Target, a glycosyltransferase from Segatella copri: MEKKKEEVTELTDYKWFCFNGEPFMMYVSHDNAEHATTDFFDMNYNRLPLRMKDPNSDNPPAKPKEFEEMREYAKVLSRHIPFLRVDFYVISHKVYFGELTFFHNAGFCKVKPDKWNIKLGKLVKL

Starting antibody Fv: VH: EVQLQQSGPELVKPGASVKISCKASGYTFDNYKMNWVKQSHGKNLEWIGLIYFLIGFARYNQKFKGKATLTVDKSSRTAYMELLSLTSEDSAVYYCARPSNLLTFLSVWGAGTTVTVSS VL: DIQMTQTTSSLSASLGDRVTISCRASQDIMGQLHWYQQKPDGTVNLLIFYASTLQSGVPSRFSGSGSGTDYSLTISNLEQEDIATYFCQQKLDRVPTFGGGTKLEIK

Predicted starting complex, target first:
């Protein structure tokens, strides 16, 4: 198969869970076929003891240089929105918007252990 | 508003390959994900995959890995899908679709490209 | 993958009627549910996103509701142009999936 442009062989998505202008955690996944992993980080880049369907990585990714830049964008984009996920990707040290996902008050991503589902629910105000 | 113009119908032989196109026209931004959807027998819609238009990185439904290859040409604002090793099961209408903004839903659809694999 | 079920594959109604089309997810999809209309000529239009928000340009006789696993699309005051097949779609996670469609006919 011939490629017609620059090759990008791997792409990391940075998914920021935000509550009314307050980024709370960032979720990182390697979307690579059958061995996908996910890791959650707090705003100090400490890995949180929680997971979704995919296992946590044995070698979690290093803090991206663009972490604080993405955080500031996520703060602005989530103002006055009770629960928003802001997705970014980074190519050659440039931050790109991926997509926005609105969550209504009744639903959250199911995570383990269950105490995190309760904690996340308390962050949704109004 | 952006519009998507898909290439015309294709009649192809079993075992061959086909490459269909989806060109964006009108005012829009280029940082979006182009999605491809298969409709079999005028009924079932199946998501094939998407491609980050700005960088050419594709993600696939596992069912279509090895069948479909997604590419882009930024200069012509065109996305492509190539279907390989065609069989009668690949006869379908193929849609490209994208959001008109950064949200996840598919607000803009092409008119579809009919692919018929002759037996 | 999340399975989306539209149990009614076809529906027949009269002009002016109010019809409701159901869609059920195999798991909680958190309102990440979108409705599409496919006209007989194959044209696909987005009607509703996030379960209940109307896409720009869509007539107000269309509405959506639901949460969790159960969602519905309602068409009030049915018009001839509403002859179409209606698909729900979830996009909560990696693989978006569609319901099997509900074909609406005017009798």

The site centres on target strand residues Tyr89, Ile91 and Tyr96 through Phe103, flanked by loops carrying Leu11, Asp13 and His104. The heavy-chain CDR-H2 lies against Leu11 and Tyr89, CDR-H3 runs along Phe97 to Phe102, and the light chain reaches Phe102 and Phe103. Residues are numbered sequentially along each chain, not by an antibody scheme. All structures and outcomes here are computed predictions, untested by experiment.

## Variant 1: light-chain Met30→Phe/Tyr50→Glu

Light-chain Met30 rests on target Phe103, Gly107, Phe108 and Cys109, while Tyr50 lies against target Phe102 and hydrogen-bonds to its backbone. The pair of mutations is predicted to stabilize the complex and becomes the current lead.

Phe30 covers much the same patch, and Glu50 turns to target His104, touching it and forming a hydrogen bond. Light-chain Leu92 also gains a backbone hydrogen bond to target Arg85. Both aromatic packing and the new polar partner may contribute.

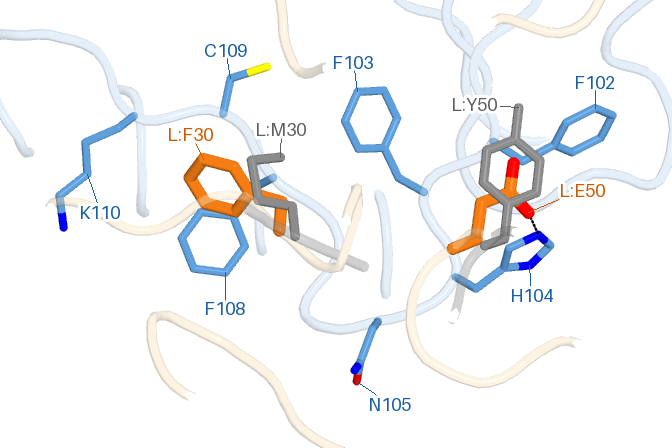
Light-chain Met30→Phe/Tyr50→Glu near target Phe102, Phe103, His104 and Phe108, with old side chains gray, new ones orange and target residues blue. These views use one predicted model apiece and draw its polar contacts as dashes; a bond that most other predictions lack is treated as absent in the text.

## Variant 2: heavy-chain Thr104→Pro, light-chain Arg94→Asp

Heavy-chain Thr104 sits against target Glu99, and light-chain Arg94 forms a salt bridge with target Asp54. The modelled interaction gets stronger, so both mutations are carried forward.

Pro104 keeps the Glu99 contact and may stiffen CDR-H3 in a useful shape. Asp94 pairs with target Lys15, although it also approaches the like-charged Asp13. This variant cannot separate their effects.

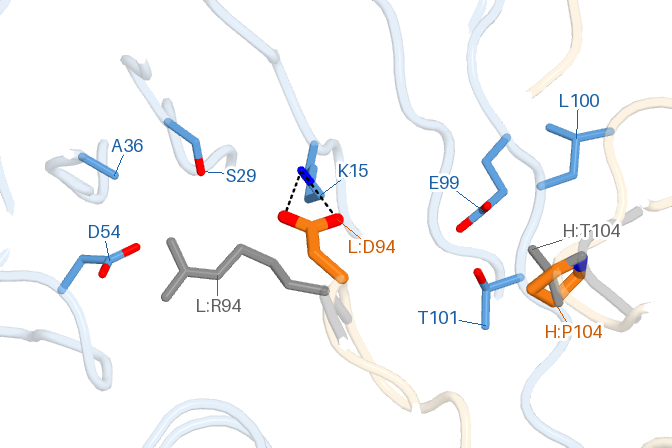
Heavy-chain Thr104→Pro and light-chain Arg94→Asp with target Lys15, Asp54 and Glu99.

## Variant 3: light-chain Asp94→Arg/Val95→Phe

Light-chain Asp94 lies between target Lys15 and Asp13, while Val95 has no lasting target contact. The calculation is essentially indifferent, and the current lead stays.

Arg94 bridges to target Asp31 and Asp54, and Phe95 finds no partner. Position 94 seems to accept either charge because both have partners within reach. That hints that heavy-chain Pro104 drove the previous gain, though Phe95 clouds the comparison.

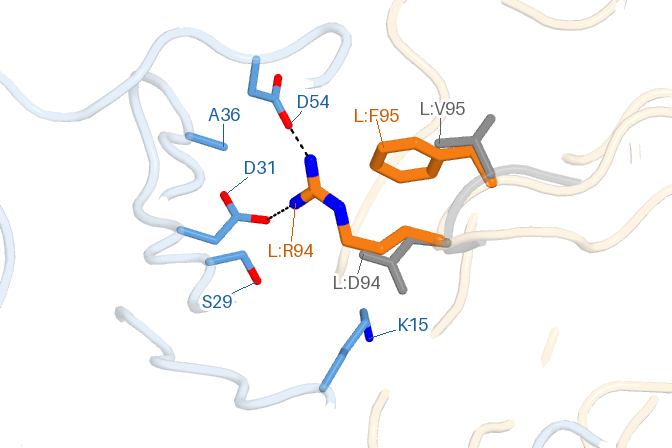
Light-chain Asp94→Arg/Val95→Phe near target Lys15, Asp31 and Asp54.

## Variant 4: heavy-chain Leu103→Ile

Heavy-chain Leu103 leans on target Phe102. Its isomer is expected to reduce affinity sharply and is dropped.

Ile103 still touches Phe102, but light-chain Phe30 loses target Phe103 and Gln32 loses target Thr101. Branching closer to the backbone may disturb how the neighbouring loops settle.

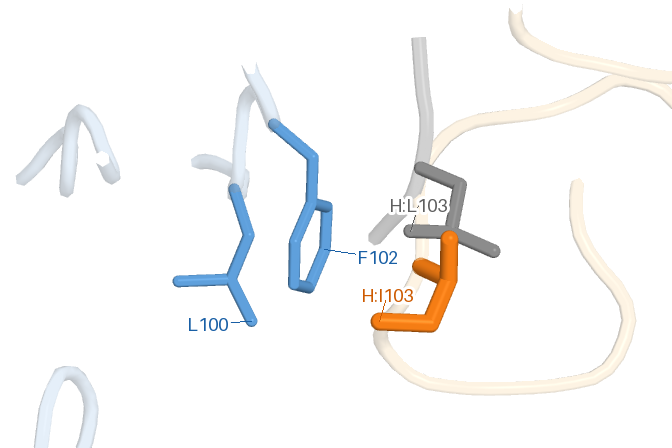
Heavy-chain Leu103→Ile beside target Leu100 and Phe102.

## Variant 5: heavy-chain Leu102→Tyr

Heavy-chain Leu102 contacts target Phe97 and makes a backbone-to-backbone hydrogen bond with target Leu100. Predicted affinity hardly moves, leaving the current lead in place.

Tyr102 retains both interactions and adds packing on Leu100, while heavy-chain Pro104 slips off target Glu99. The backbone bond needs no particular side chain, which may explain the tolerance.

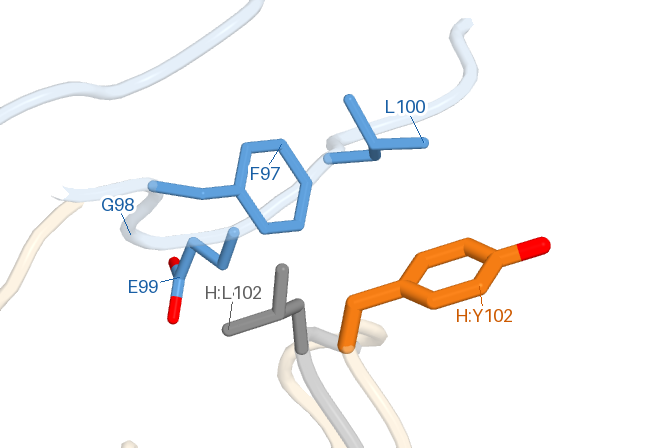
Heavy-chain Leu102→Tyr along target Phe97 through Leu100.

## Variant 6: light-chain Leu92→Gly

Light-chain Leu92 packs against target Phe103 and Leu123, and its backbone hydrogen-bonds to target Arg85. The mutation is strongly disfavored by the calculation.

Gly92 holds no stable contact. Removing the side chain probably leaves a hydrophobic gap, and a more flexible backbone could account for the lost hydrogen bond.

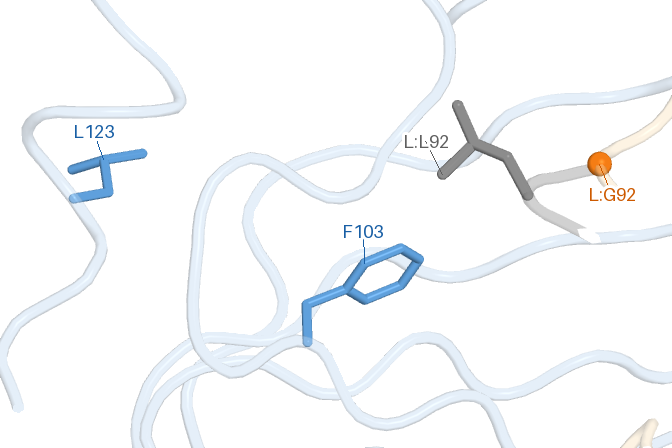
Light-chain Leu92→Gly with target Phe103 and Leu123.

## Variant 7: heavy-chain Phe105→Tyr

Heavy-chain Phe105 makes no consistent contact with the target. Adding a hydroxyl is expected to help, and this variant becomes the current lead.

Tyr105 does not engage the target either. Elsewhere, heavy-chain Arg59 regains a hydrogen bond to the backbone of target Leu11 and moves away from the like-charged Lys15, while light-chain Asp93 loses a salt bridge to target Arg85. The contacts offer no clear explanation, and the effect may be indirect.

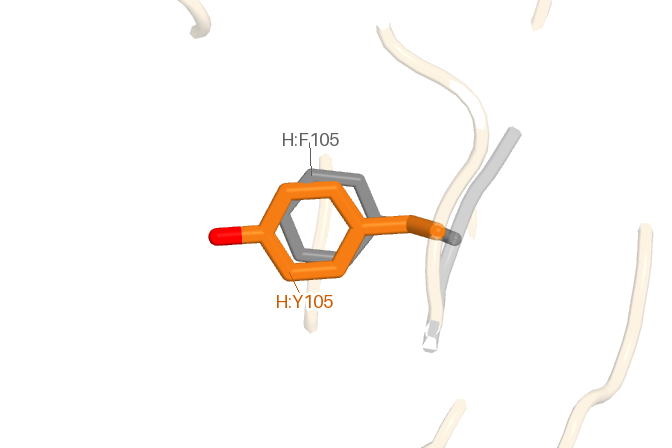
Heavy-chain Phe105→Tyr, with no target residue close enough to draw.

## Variant 8: light-chain Gln32→Asn/Asp93→Glu

Light-chain Gln32 touches target Thr101 and Phe103 and hydrogen-bonds to the Phe102 backbone. Light-chain Asp93 pairs with target Lys15 and hydrogen-bonds to Tyr27. Together the mutations are predicted to destabilize the complex, and neither is kept.

The shorter Asn32 preserves the hydrogen bond but loses the packing. The longer Glu93 keeps Tyr27 and trades Lys15 for Arg85. Side-chain reach seems to matter, though either mutation could be responsible.

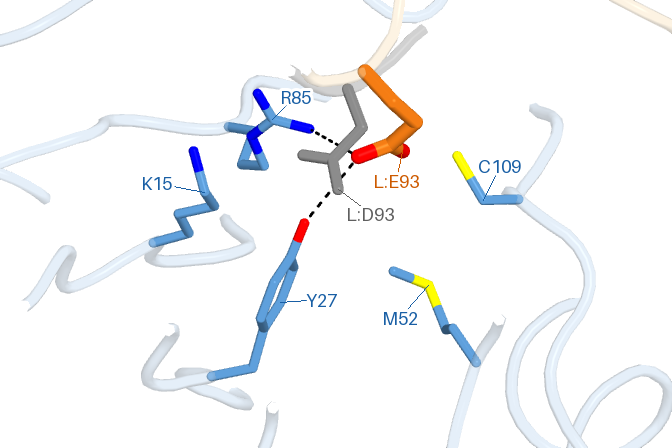
Light-chain Asp93→Glu near target Lys15, Tyr27 and Arg85.

## Variant 9: light-chain Glu50→Tyr

Light-chain Glu50 touches and hydrogen-bonds to target His104. With the starting residue restored, the modelled interaction gets much weaker.

Tyr50 returns to target Phe102, while light-chain Phe30 and Gln32 lose packing on target Phe103 and Thr101. This single reversal supports Glu50 in its own right, probably because it suits the histidine and leaves its neighbours well seated.

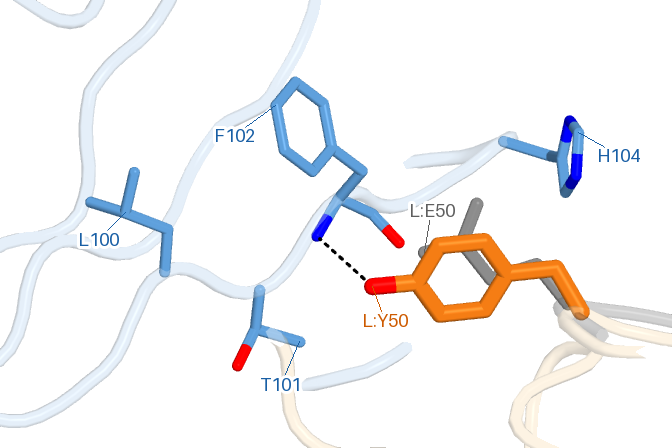
Light-chain Glu50→Tyr beside target Thr101, Phe102 and His104.

## Variant 10: heavy-chain Pro104→Leu, light-chain Phe30→Leu

Heavy-chain Pro104 rests on target Glu99, and light-chain Phe30 on target Phe103. The two leucines are expected to hurt considerably.

The antibody shifts on the target. Leu30 reaches Phe103 and Cys109, but Leu104 loses contact, and the backbone bond between heavy-chain Leu102 and target Leu100 disappears. Losing proline's constraint is a plausible cause, although Leu30 may share the blame.

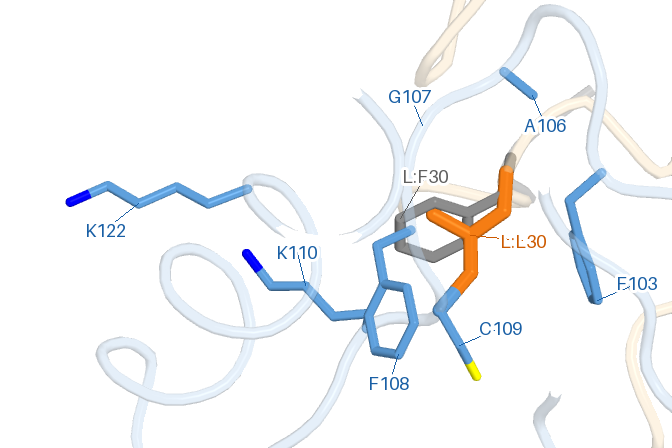
Light-chain Phe30→Leu near target Phe103, Phe108 and Cys109.

## Variant 11: light-chain Phe30→Asp

In the current lead, light-chain Phe30 packs only against target Phe103. Aspartate here is expected to reduce affinity.

Asp30 actually touches more, adding target His104, Asn105 and Phe108, with hydrogen bonds to His104 and Asn105. However, light-chain Glu50 loses His104, and Leu92 loses its bond to target Arg85. The new contacts appear to displace better ones, and stripping water from a carboxylate beside aromatic rings is likely costly.

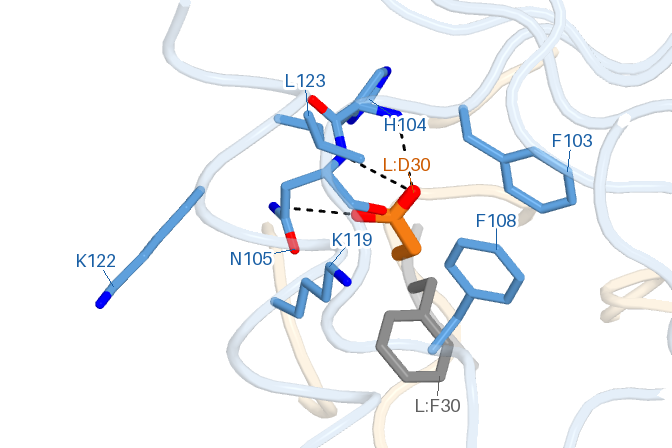
Light-chain Phe30→Asp with target Phe103, His104, Asn105 and Phe108.

## Variant 12: heavy-chain Leu103→Trp

Heavy-chain Leu103, lying against target Phe102, now gives way to a much bulkier residue. The calculation heavily disfavors it.

Trp103 spreads over target Leu84, Leu100, Thr101 and Phe102, yet light-chain Gln32 loses target Thr101 and Leu92 loses target Phe103. As with isoleucine, light-chain packing suffers, suggesting that this spot needs leucine's shape more than extra hydrophobic surface.

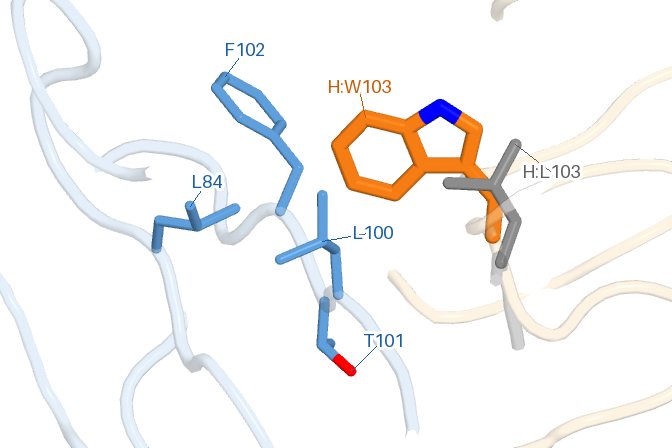
Heavy-chain Leu103→Trp among target Leu84, Leu100, Thr101 and Phe102.

## Variant 13: light-chain Phe30→Glu/Lys91→Gln

Light-chain Phe30 contacts target Phe103, and Lys91 forms a salt bridge with target Glu99 while sitting near the like-charged Arg85. The combination is predicted to destabilize the complex severely.

No reliable binding arrangement emerges, so new contacts cannot be read. An acid at position 30 was already disfavored, and neutralizing Lys91 removes a partner for Glu99, so both may contribute.

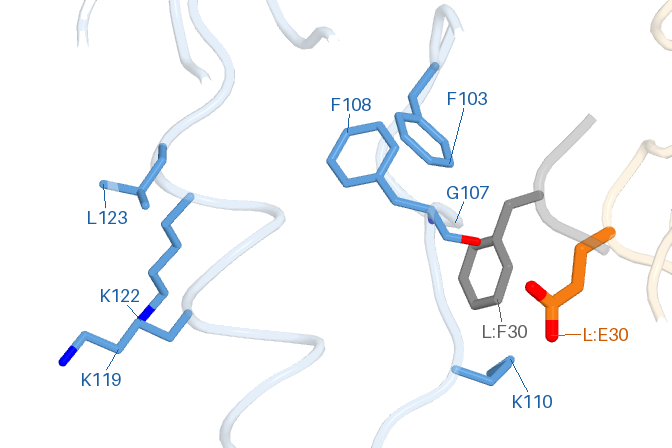
Light-chain Phe30→Glu near target Phe103, Phe108 and Lys110.

## Variant 14: heavy-chain Tyr52→Arg, light-chain Thr53→Ser

Heavy-chain Tyr52 packs against target Leu11 and Tyr89 and hydrogen-bonds to Asp13. Light-chain Thr53 has no regular target partner. The modelled interaction weakens, and the current lead is retained.

Arg52 keeps the packing and forms salt bridges with target Asp13 and Asp31, while Ser53 remains uninvolved. Heavy-chain Arg59 loses its bond to the target Leu11 backbone, and light-chain Leu92 loses target Arg85 and Phe103. The added salt bridges seem not to repay those losses, although neither mutation is tested alone.

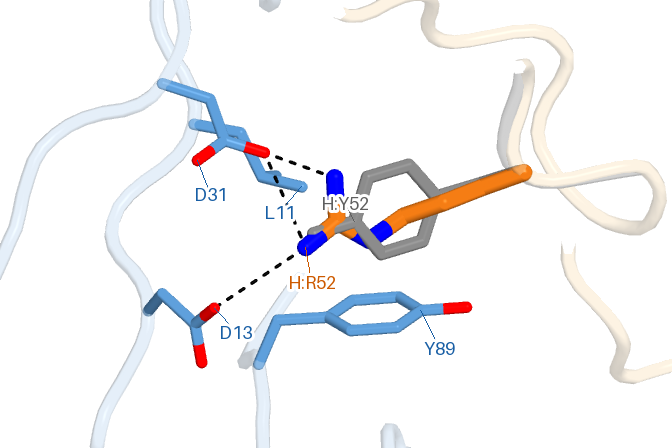
Heavy-chain Tyr52→Arg with target Leu11, Asp13, Asp31 and Tyr89.

## Variant 15: heavy-chain Pro104→Asp

Heavy-chain Pro104 lies against target Glu99. Aspartate in its place is expected to hurt greatly.

The antibody no longer settles into a dependable position. The mutation probably frees the loop while setting a negative charge against Glu99.

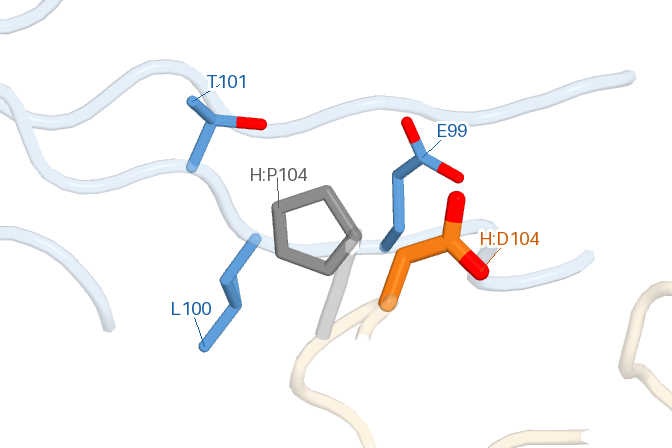
Heavy-chain Pro104→Asp beside target Glu99, Leu100 and Thr101.

## What the predictions favor

The best design is variant 7, carrying heavy-chain Thr104→Pro/Phe105→Tyr and light-chain Met30→Phe/Tyr50→Glu/Arg94→Asp. Its interface is modelled with confidence, and it is predicted to bind far better than the start.

Final sequence: VH: EVQLQQSGPELVKPGASVKISCKASGYTFDNYKMNWVKQSHGKNLEWIGLIYFLIGFARYNQKFKGKATLTVDKSSRTAYMELLSLTSEDSAVYYCARPSNLLPYLSVWGAGTTVTVSS VL: DIQMTQTTSSLSASLGDRVTISCRASQDIFGQLHWYQQKPDGTVNLLIFEASTLQSGVPSRFSGSGSGTDYSLTISNLEQEDIATYFCQQKLDDVPTFGGGTKLEIK

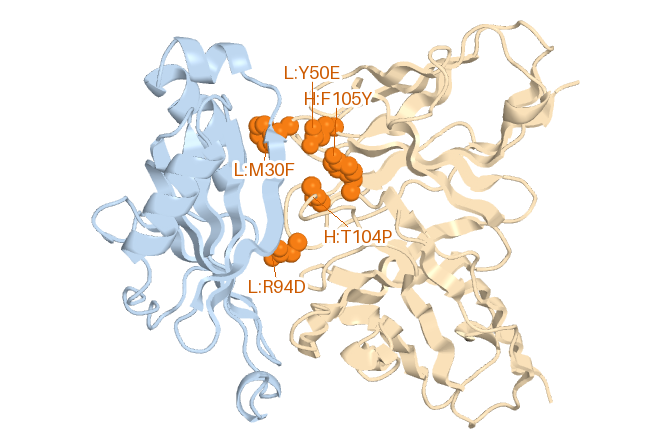
The final complex, with the target pale blue, the antibody pale orange and side chains that differ from the start as orange spheres.

The predictions favor closely fitted hydrophobic side chains around target Phe102 and Phe103: leucine at heavy-chain 103 and light-chain 92, and phenylalanine at light-chain 30. Light-chain Gln32 adds packing and a bond to the target backbone, and light-chain Glu50 suits His104. Around target Glu99, the preferred arrangement has heavy-chain Pro104 in contact and positive partners in heavy-chain Lys33 and light-chain Lys91. Heavy-chain Tyr52, Ile55 and Phe57 cover the target's Leu11 patch, while light-chain Asp93 pairs with target Lys15.

Heavy-chain 102 accepts leucine or tyrosine with its backbone bond intact, and light-chain 94 appears to tolerate either charge. Tyrosine is favored at heavy-chain 105 without touching the target.

The calculations argue against acids at heavy-chain 104 or light-chain 30, isoleucine or tryptophan at heavy-chain 103, glycine at light-chain 92 and tyrosine at light-chain 50. Extra contacts at a mutated residue are a poor guide when its neighbours lose theirs.